The target is the tyrosine-protein phosphatase domain of dual specificity protein phosphatase 22 from Xenopus laevis.

Target sequence: GMNKILTGLFLGNFKDARDVEQLHKNNITHILSIHDSARPMLEGMKYLCIPASDSPSQNLIQHFKDSIAFIHECRLKGEGCLVHCLAGVSRSVTLVVAYVMTVTDFGWEDSLSAVRGARTCANPNMGFQKQLEDFGKCEVH

Starting minibinder sequence: MSDKDLRLRLGIFLEIMGLEVEVDEEFIEKYKEASKGEIKEGRVLVKINSDTILIYDPRKKVLYIIKGNEKKIEKVKNLEEAKKKIKEYLKKQ

A model of the two together, with the target as the first chain:
Amino acid sequence: GMNKILTGLFLGNFKDARDVEQLHKNNITHILSIHDSARPMLEGMKYLCIPASDSPSQNLIQHFKDSIAFIHECRLKGEGCLVHCLAGVSRSVTLVVAYVMTVTDFGWEDSLSAVRGARTCANPNMGFQKQLEDFGKCEVH
Amino acid sequence: MSDKDLRLRLGIFLEIMGLEVEVDEEFIEKYKEASKGEIKEGRVLVKINSDTILIYDPRKKVLYIIKGNEKKIEKVKNLEEAKKKIKEYLKKQ
Repeated sequence: GMNKILTGLFLGNFKDARDVEQLHKNNITHILSIHDSARPMLEGMKYLCIPASDSPSQNLIQHFKDSIAFIHECRLKGEGCLVHCLAGVSRSVTLVVAYVMTVTDFGWEDSLSAVRGARTCANPNMGFQKQLEDFGKCEVH
Repeated sequence: MSDKDLRLRLGIFLEIMGLEVEVDEEFIEKYKEASKGEIKEGRVLVKINSDTILIYDPRKKVLYIIKGNEKKIEKVKNLEEAKKKIKEYLKKQ
């Protein structure tokens, strides 16, 4: 099933994204879908869809700002946002870690540790980890 | 930053720290006073008692202990060390 990372923020896999009863139970109104065939699937949900592969060379950092805004807007409304990919291990986790880094000012390792505390399988690929590290350095200047 | 956005951000840090502290108007006011207009994202305000406030700064890697008019600074190397020290101060209640 999906895991609650923070109030109003959930991580899950593709099956979780189609589980209407779980989505309702968790007050999910926003779905951020990131995988190769990402597209809106359920009516009545607000979607952000990012076609992306789980490859170290896949550029995710270009999507961080829009993803962060999408998640934050939902949480400000007091509603729930599900961020998911196929397995809920790498691509979706990367976006949520970037969100945590932004709202807490933590480095990427501390942010990932916080996410992993709620979803133990969280494990961004090495290329995504480097992109998270680079994202954290952008505010050093 | 709006008070609503600040409440949400402070709540995030408290959730990550595993603390059950509500972010109400009194909490916000104490945070703003302790920060004196330099409110930064990611800082955690933990009210130990009516006189003692803790603020974690993850960029500077320090824990501020504010008691009355005095401010102490303790170095912390990461989030886990900060969590441990905050919990130790809470136990001294």

All structures and binding changes described here are computed predictions, with nothing measured in the lab.

## Design 1

Gly11, in the binder's first helix, has no steady target contact. What does Gly11Gln do?

Result: Predicted binding is about the same, so the starting design remains the incumbent, the best so far. Gln11 also finds no steady partner.

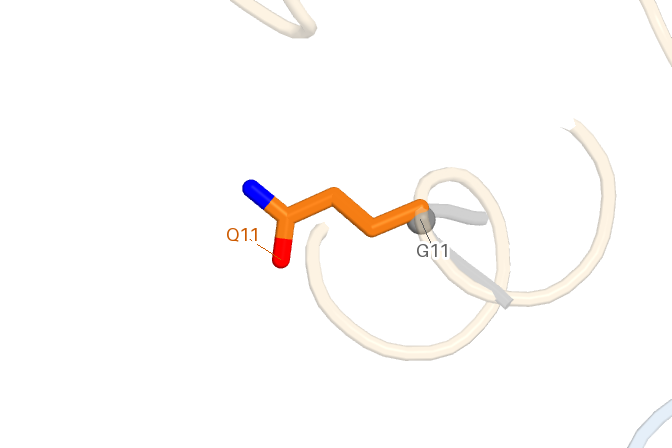
Gly11Gln, with the old side chain gray and the new one orange; target residues, blue in close-ups, are too distant to appear. The close-ups each come from a single predicted structure, whose polar contacts are dashed; the text counts only contacts that most of the models share.

## Design 2

The binder's helical Leu8 rests against target His72, Arg75 and Leu76. In its loops, Gly42 has no steady contact and Pro58 meets target Phe106. How does Leu8Glu/Gly42Asn/Pro58Tyr fare?

Result: The predicted effect is neutral, and the incumbent stays. Glu8 only grazes target His72 and Leu76, and Asn42 brushes Thr104. Tyr58 lies against target Asp105, Phe106 and Gly107 and hydrogen-bonds to the Asp105 backbone, perhaps offsetting the lost leucine packing.

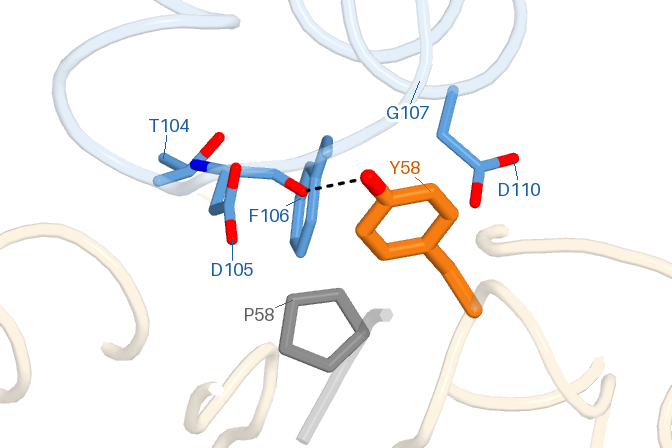
Pro58Tyr with target Asp105, Phe106 and Gly107.

## Design 3

Binder Glu15, on the same helix as Leu8, touches target Leu6, hydrogen-bonds to Thr7 and pairs with Arg75. The binder's loop residue Arg59 forms a salt bridge with target Glu139. What follows from Leu8Asp/Glu15Ser/Arg59His?

Result: This design is predicted to bind worse and is dropped. It cannot be placed reliably on the target. Losing Glu15's polar contacts may matter, but no mutation is isolated.

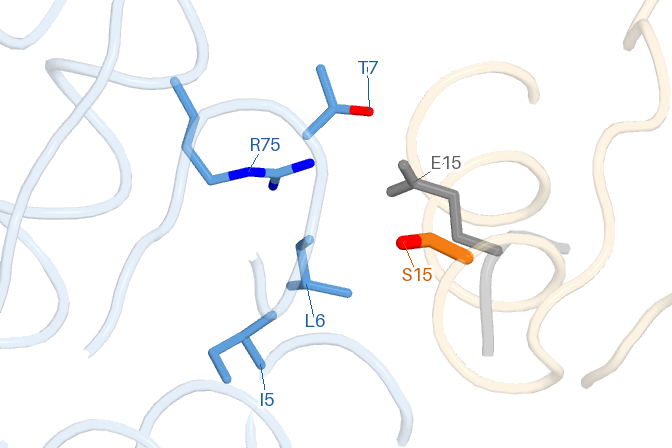
Glu15Ser with target Ile5, Leu6, Thr7 and Arg75.

## Design 4

A turn from Leu8, binder Ile12 sits against target Leu6, Arg75 and Val103. Glu80, in the binder's third helix, skims target Ser113. How does Leu8Glu/Ile12Glu/Glu80Tyr compare?

Result: The calculation disfavors it, leaving its pose uncertain and the incumbent in place. Since Leu8Glu is tolerated in Design 2, a plausible cause is Glu12 bringing charge into a largely hydrophobic patch.

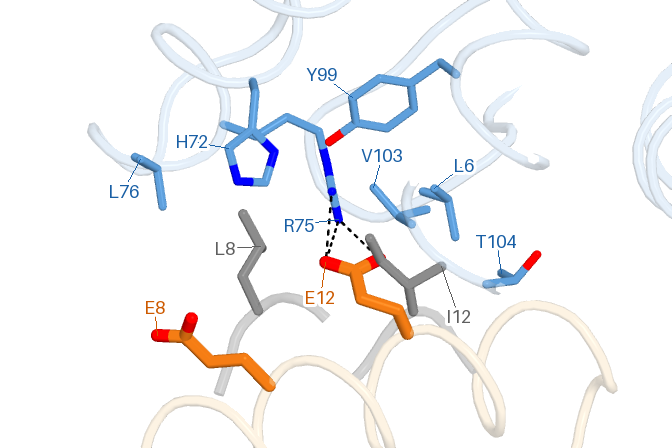
Ile12Glu and Leu8Glu with target Leu6, His72, Arg75, Leu76 and Val103.

## Design 5

Binder loop residues Glu41 and Gly42 lack steady contacts, while Arg59 pairs with target Glu139. What is the effect of Glu41Val/Gly42His/Arg59Asn?

Result: Predicted binding hardly moves, and the incumbent holds. None of the new residues engages the target steadily, suggesting that the Glu139 salt bridge is dispensable, though new contacts from binder Arg43 may compensate.

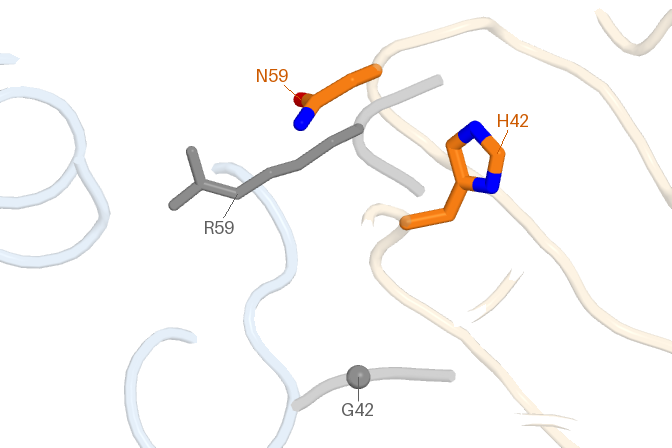
Arg59Asn and Gly42His, with the old binder laid onto the new pose.

## Design 6

The binder's Gly11, loop residue Arg43 and first-strand Val46 have no steady target partners. What happens with Gly11Asn/Arg43Leu/Val46Leu?

Result: The calculation has no clear preference, so the incumbent stays. The replacements also make no lasting contact, which probably explains the tie.

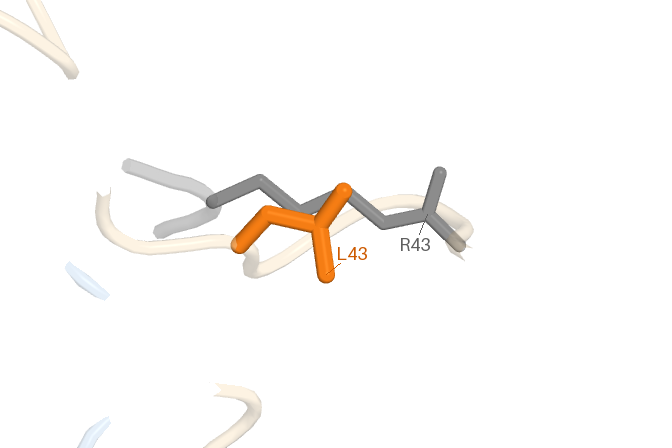
Arg43Leu in the binder.

## Design 7

Binder Ile12 contacts target Leu6, Arg75 and Val103. What does removing one carbon with Ile12Val do?

Result: The modelled interface improves, and this becomes the incumbent. Val12 keeps target Leu6 and Val103 and exchanges Arg75 for Thr104. The smaller hydrophobic side chain may let the helix settle more snugly against this patch.

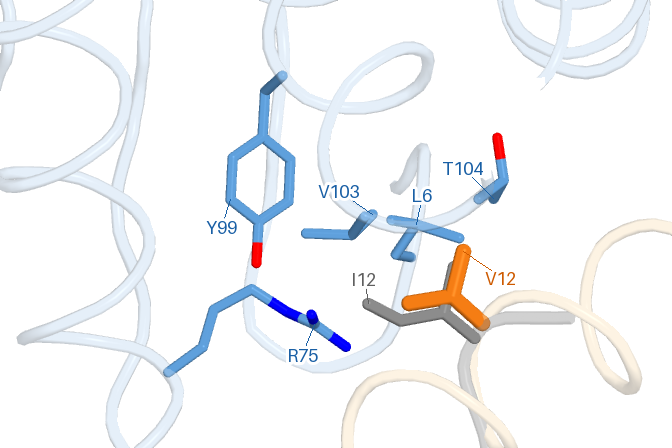
Ile12Val with target Leu6, Arg75, Val103 and Thr104.

## Design 8

Leu45, in the binder's first strand, makes no steady target contact. How does Leu45Phe fare?

Result: It is predicted to bind about as well as the incumbent and is not kept. The added ring gains no hold on the target.

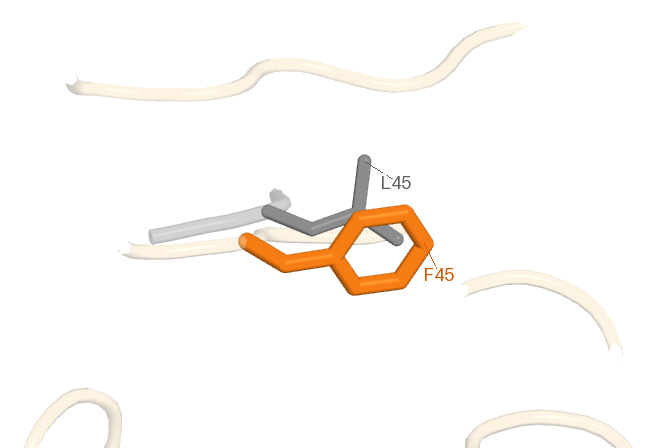
Leu45Phe in the binder.

## Design 9

Lys30, in the binder's second helix, has no lasting target partner. What does Lys30Asn change?

Result: The predicted effect is neutral, probably because Asn30 also stays out of the interface. The incumbent remains.

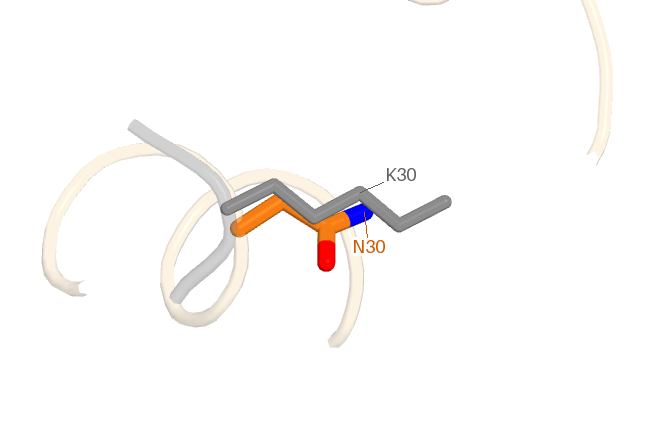
Lys30Asn in the binder.

## Design 10

The binder's helical Ser2 and Phe27 and loop residue Asp51 all lack steady target contacts. What comes of Ser2Asp/Phe27Tyr/Asp51Asn?

Result: The design is favored by the calculation, and all three mutations carry forward. None makes a steady contact, and binder Tyr56 loses its packing against target Phe106, so the contacts do not explain the gain.

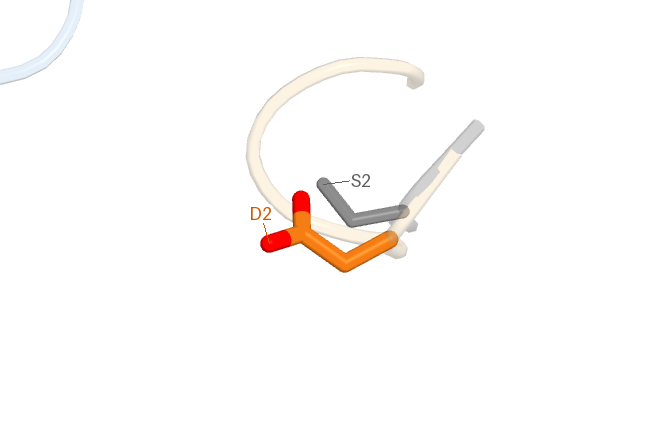
Ser2Asp in the binder.

## Design 11

In the binder's first helix, Lys4 touches target Leu76 and hydrogen-bonds to its backbone, while Phe13 lies against target Phe106. Binder Arg59 now pairs with target Asp105. How does Lys4Trp/Phe13Arg/Arg59Lys compare?

Result: The predicted effect is positive, giving a new incumbent. Trp4 rests on target Leu76, and Lys59 has no steady contact. Arg13 lies along target Thr104 and Phe106, hydrogen-bonds to the Thr104 backbone and forms a salt bridge with Asp105. Binder Arg9 also pairs with that aspartate, and Ile16 gains target Ile5 and Val100.

Arginine plausibly suits this acidic, partly aromatic stretch because it offers both positive charge and a long stem for packing, although its contribution is not isolated.

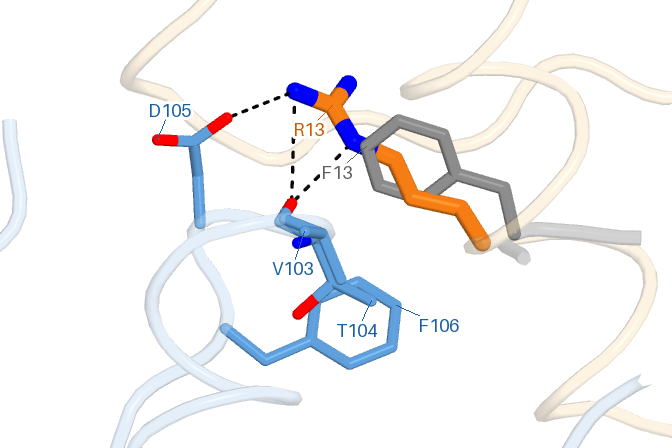
Phe13Arg with target Val103, Thr104, Asp105 and Phe106.

## Design 12

Val44, in the binder's first strand, touches target Phe106. What does Val44Ser do?

Result: The modelled interface deteriorates sharply, so valine stays. Ser44 has no steady contact, binder Arg13 loses target Phe106, and binder Arg9 loses its salt bridge. A small polar group probably cannot maintain the hydrophobic cluster around the target's ring.

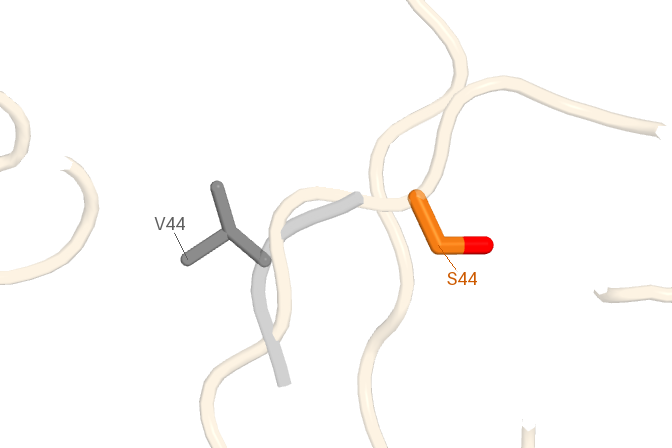
Val44Ser, with the old binder laid onto the new pose.

## Design 13

Binder Val12 meets target Leu6, Val103 and Thr104. What happens when Val12Ile restores the original residue?

Result: The design is predicted to bind far worse and is set aside. Ile12 trades target Thr104 for Arg75, and binder Arg9 and Arg13 both lose their salt bridges to Asp105. One extra carbon may shift the helix enough to disrupt these neighbors.

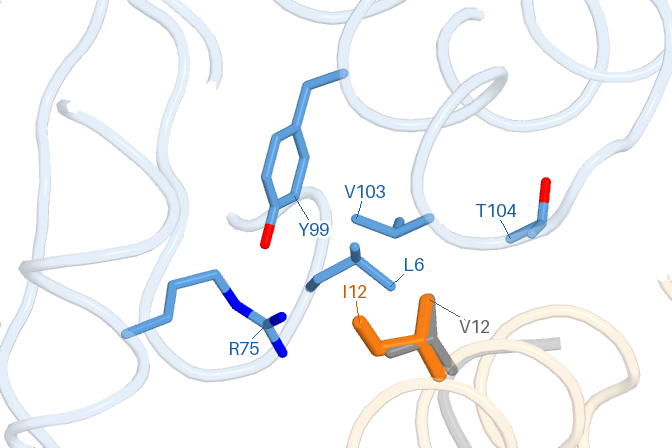
Val12Ile with target Leu6, Arg75, Val103 and Thr104.

## Design 14

Binder Arg13 engages target Thr104, Asp105 and Phe106, while the binder's first-helix Asp5 and loop Lys59 lack steady contacts. How does Asp5Lys/Arg13Phe/Lys59Arg fare?

Result: It is strongly disfavored by the calculation, and the incumbent stands. No reliable pose emerges. Phenylalanine cannot supply arginine's salt bridge or side-chain hydrogen bond, a likely cause, though the other mutations may contribute.

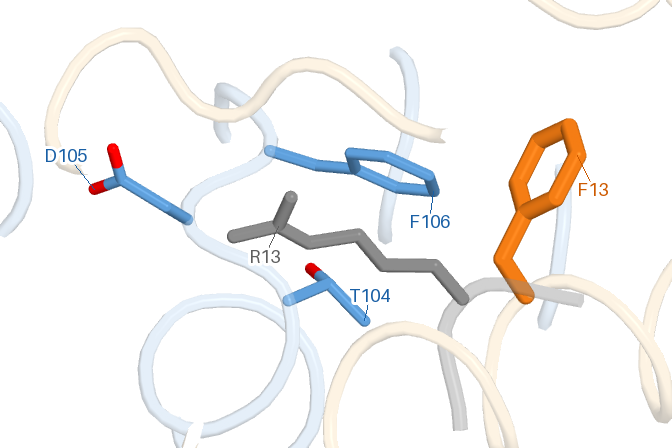
Arg13Phe with target Thr104, Asp105 and Phe106.

## Design 15

Binder Trp4 touches target Leu76, and binder Val12 meets Leu6, Val103 and Thr104. The binder's loop residue Val21 has no steady contact. What follows from Trp4Lys/Val12Ile/Val21Asp?

Result: The predicted effect is strongly negative, and nothing is kept. Lys4 regains its hydrogen bond to target Leu76, but Ile12 again loses Thr104, and binder Arg9 and Arg13 lose their hydrogen bonds to the target backbone. Design 13 suggests that Val12Ile alone could account for the decline.

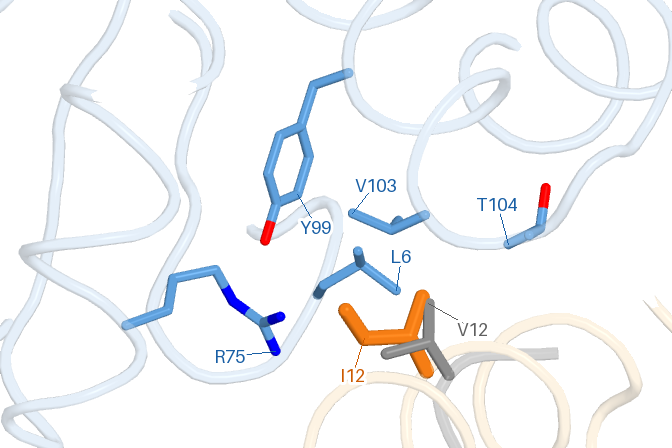
Val12Ile with target Leu6, Arg75, Tyr99, Val103 and Thr104.

## Design 16

Binder Trp4 rests on target Leu76, and binder Glu15 touches Leu6 and hydrogen-bonds to Thr7. The binder's loop residue Lys40 meets target His141. What does Trp4Phe/Glu15Phe/Lys40Arg do?

Result: The modelled interface deteriorates greatly, leaving the incumbent unchanged. Phe4 retains target Leu76, Arg40 merely brushes Asp105, and Phe15 keeps only Leu6. Losing the hydrogen bonds to target Thr7 is a reasonable explanation that also fits Design 3, but neither design changes Glu15 alone.

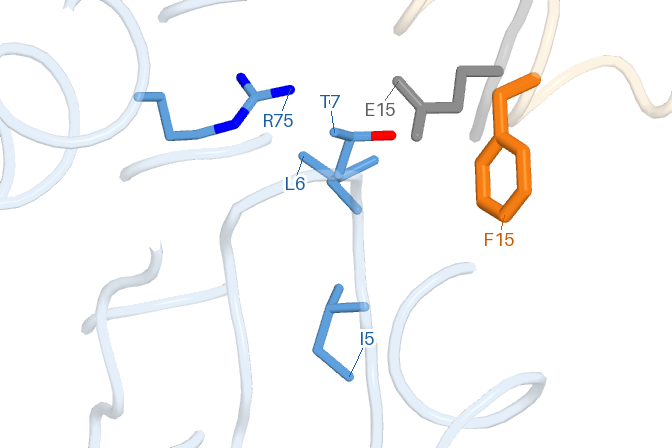
Glu15Phe with target Ile5, Leu6, Thr7 and Arg75.

## Design 17

Binder Val12 sits among target Leu6, Val103 and Thr104. How does Val12Met, with its longer, flexible side chain, compare?

Result: It is predicted to bind worse, so valine is retained. Met12 holds only target Val103, suggesting that this site needs compact shape as well as hydrophobicity.

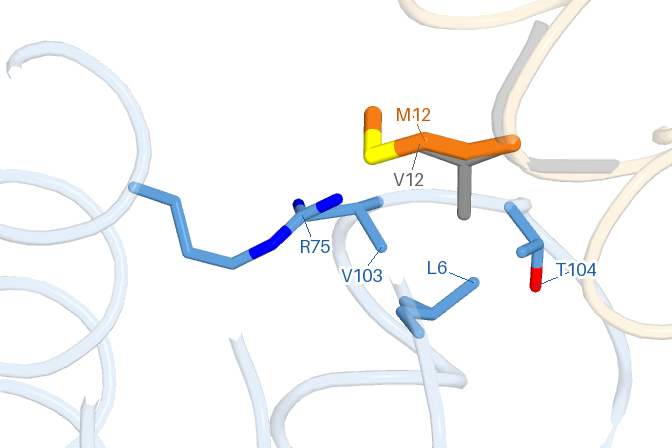
Val12Met with target Leu6, Arg75, Val103 and Thr104.

## The final design

Design 11 is the best overall and is predicted to bind far better than the start, with a confidently modelled interface. It carries Ser2Asp/Lys4Trp/Ile12Val/Phe13Arg/Phe27Tyr/Asp51Asn/Arg59Lys.

Final sequence: MDDWDLRLRLGVRLEIMGLEVEVDEEYIEKYKEASKGEIKEGRVLVKINSNTILIYDPKKKVLYIIKGNEKKIEKVKNLEEAKKKIKEYLKKQ

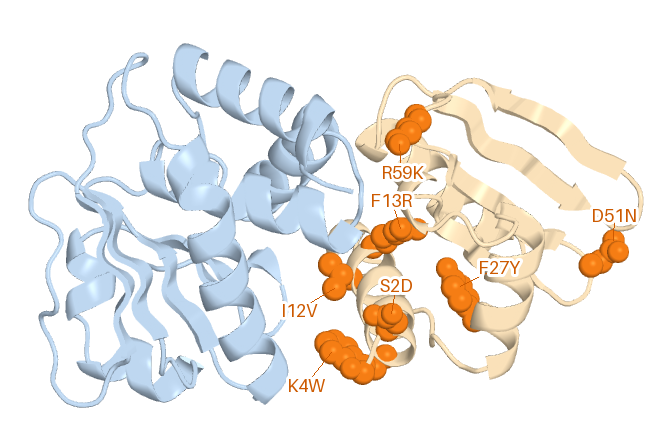
The final complex, with the target pale blue, the binder pale orange and side chains that differ from the start as orange spheres.

## What this target wants

The predictions favor a binder whose first helix combines close hydrophobic fit with polar anchors. Compact Val12 fits target Leu6, Val103 and Thr104, while Ile16 and Trp4 supply further packing. Binder Arg9 and Arg13 pair with target Asp105 and hydrogen-bond to the nearby backbone, and binder Glu15 hydrogen-bonds to Thr7. Target Phe106 is surrounded by the binder's hydrophobic Ile16, Met17, Val44, Pro58 and Leu79, while binder Tyr56 and the Leu79 backbone hydrogen-bond to target Asp110.

Single mutations give the clearest warnings: the calculation disfavors the larger isoleucine and methionine at binder position 12, and polar serine at 44. Combined mutations suggest, less firmly, avoiding negative charge at 12 and keeping Arg13 and Glu15.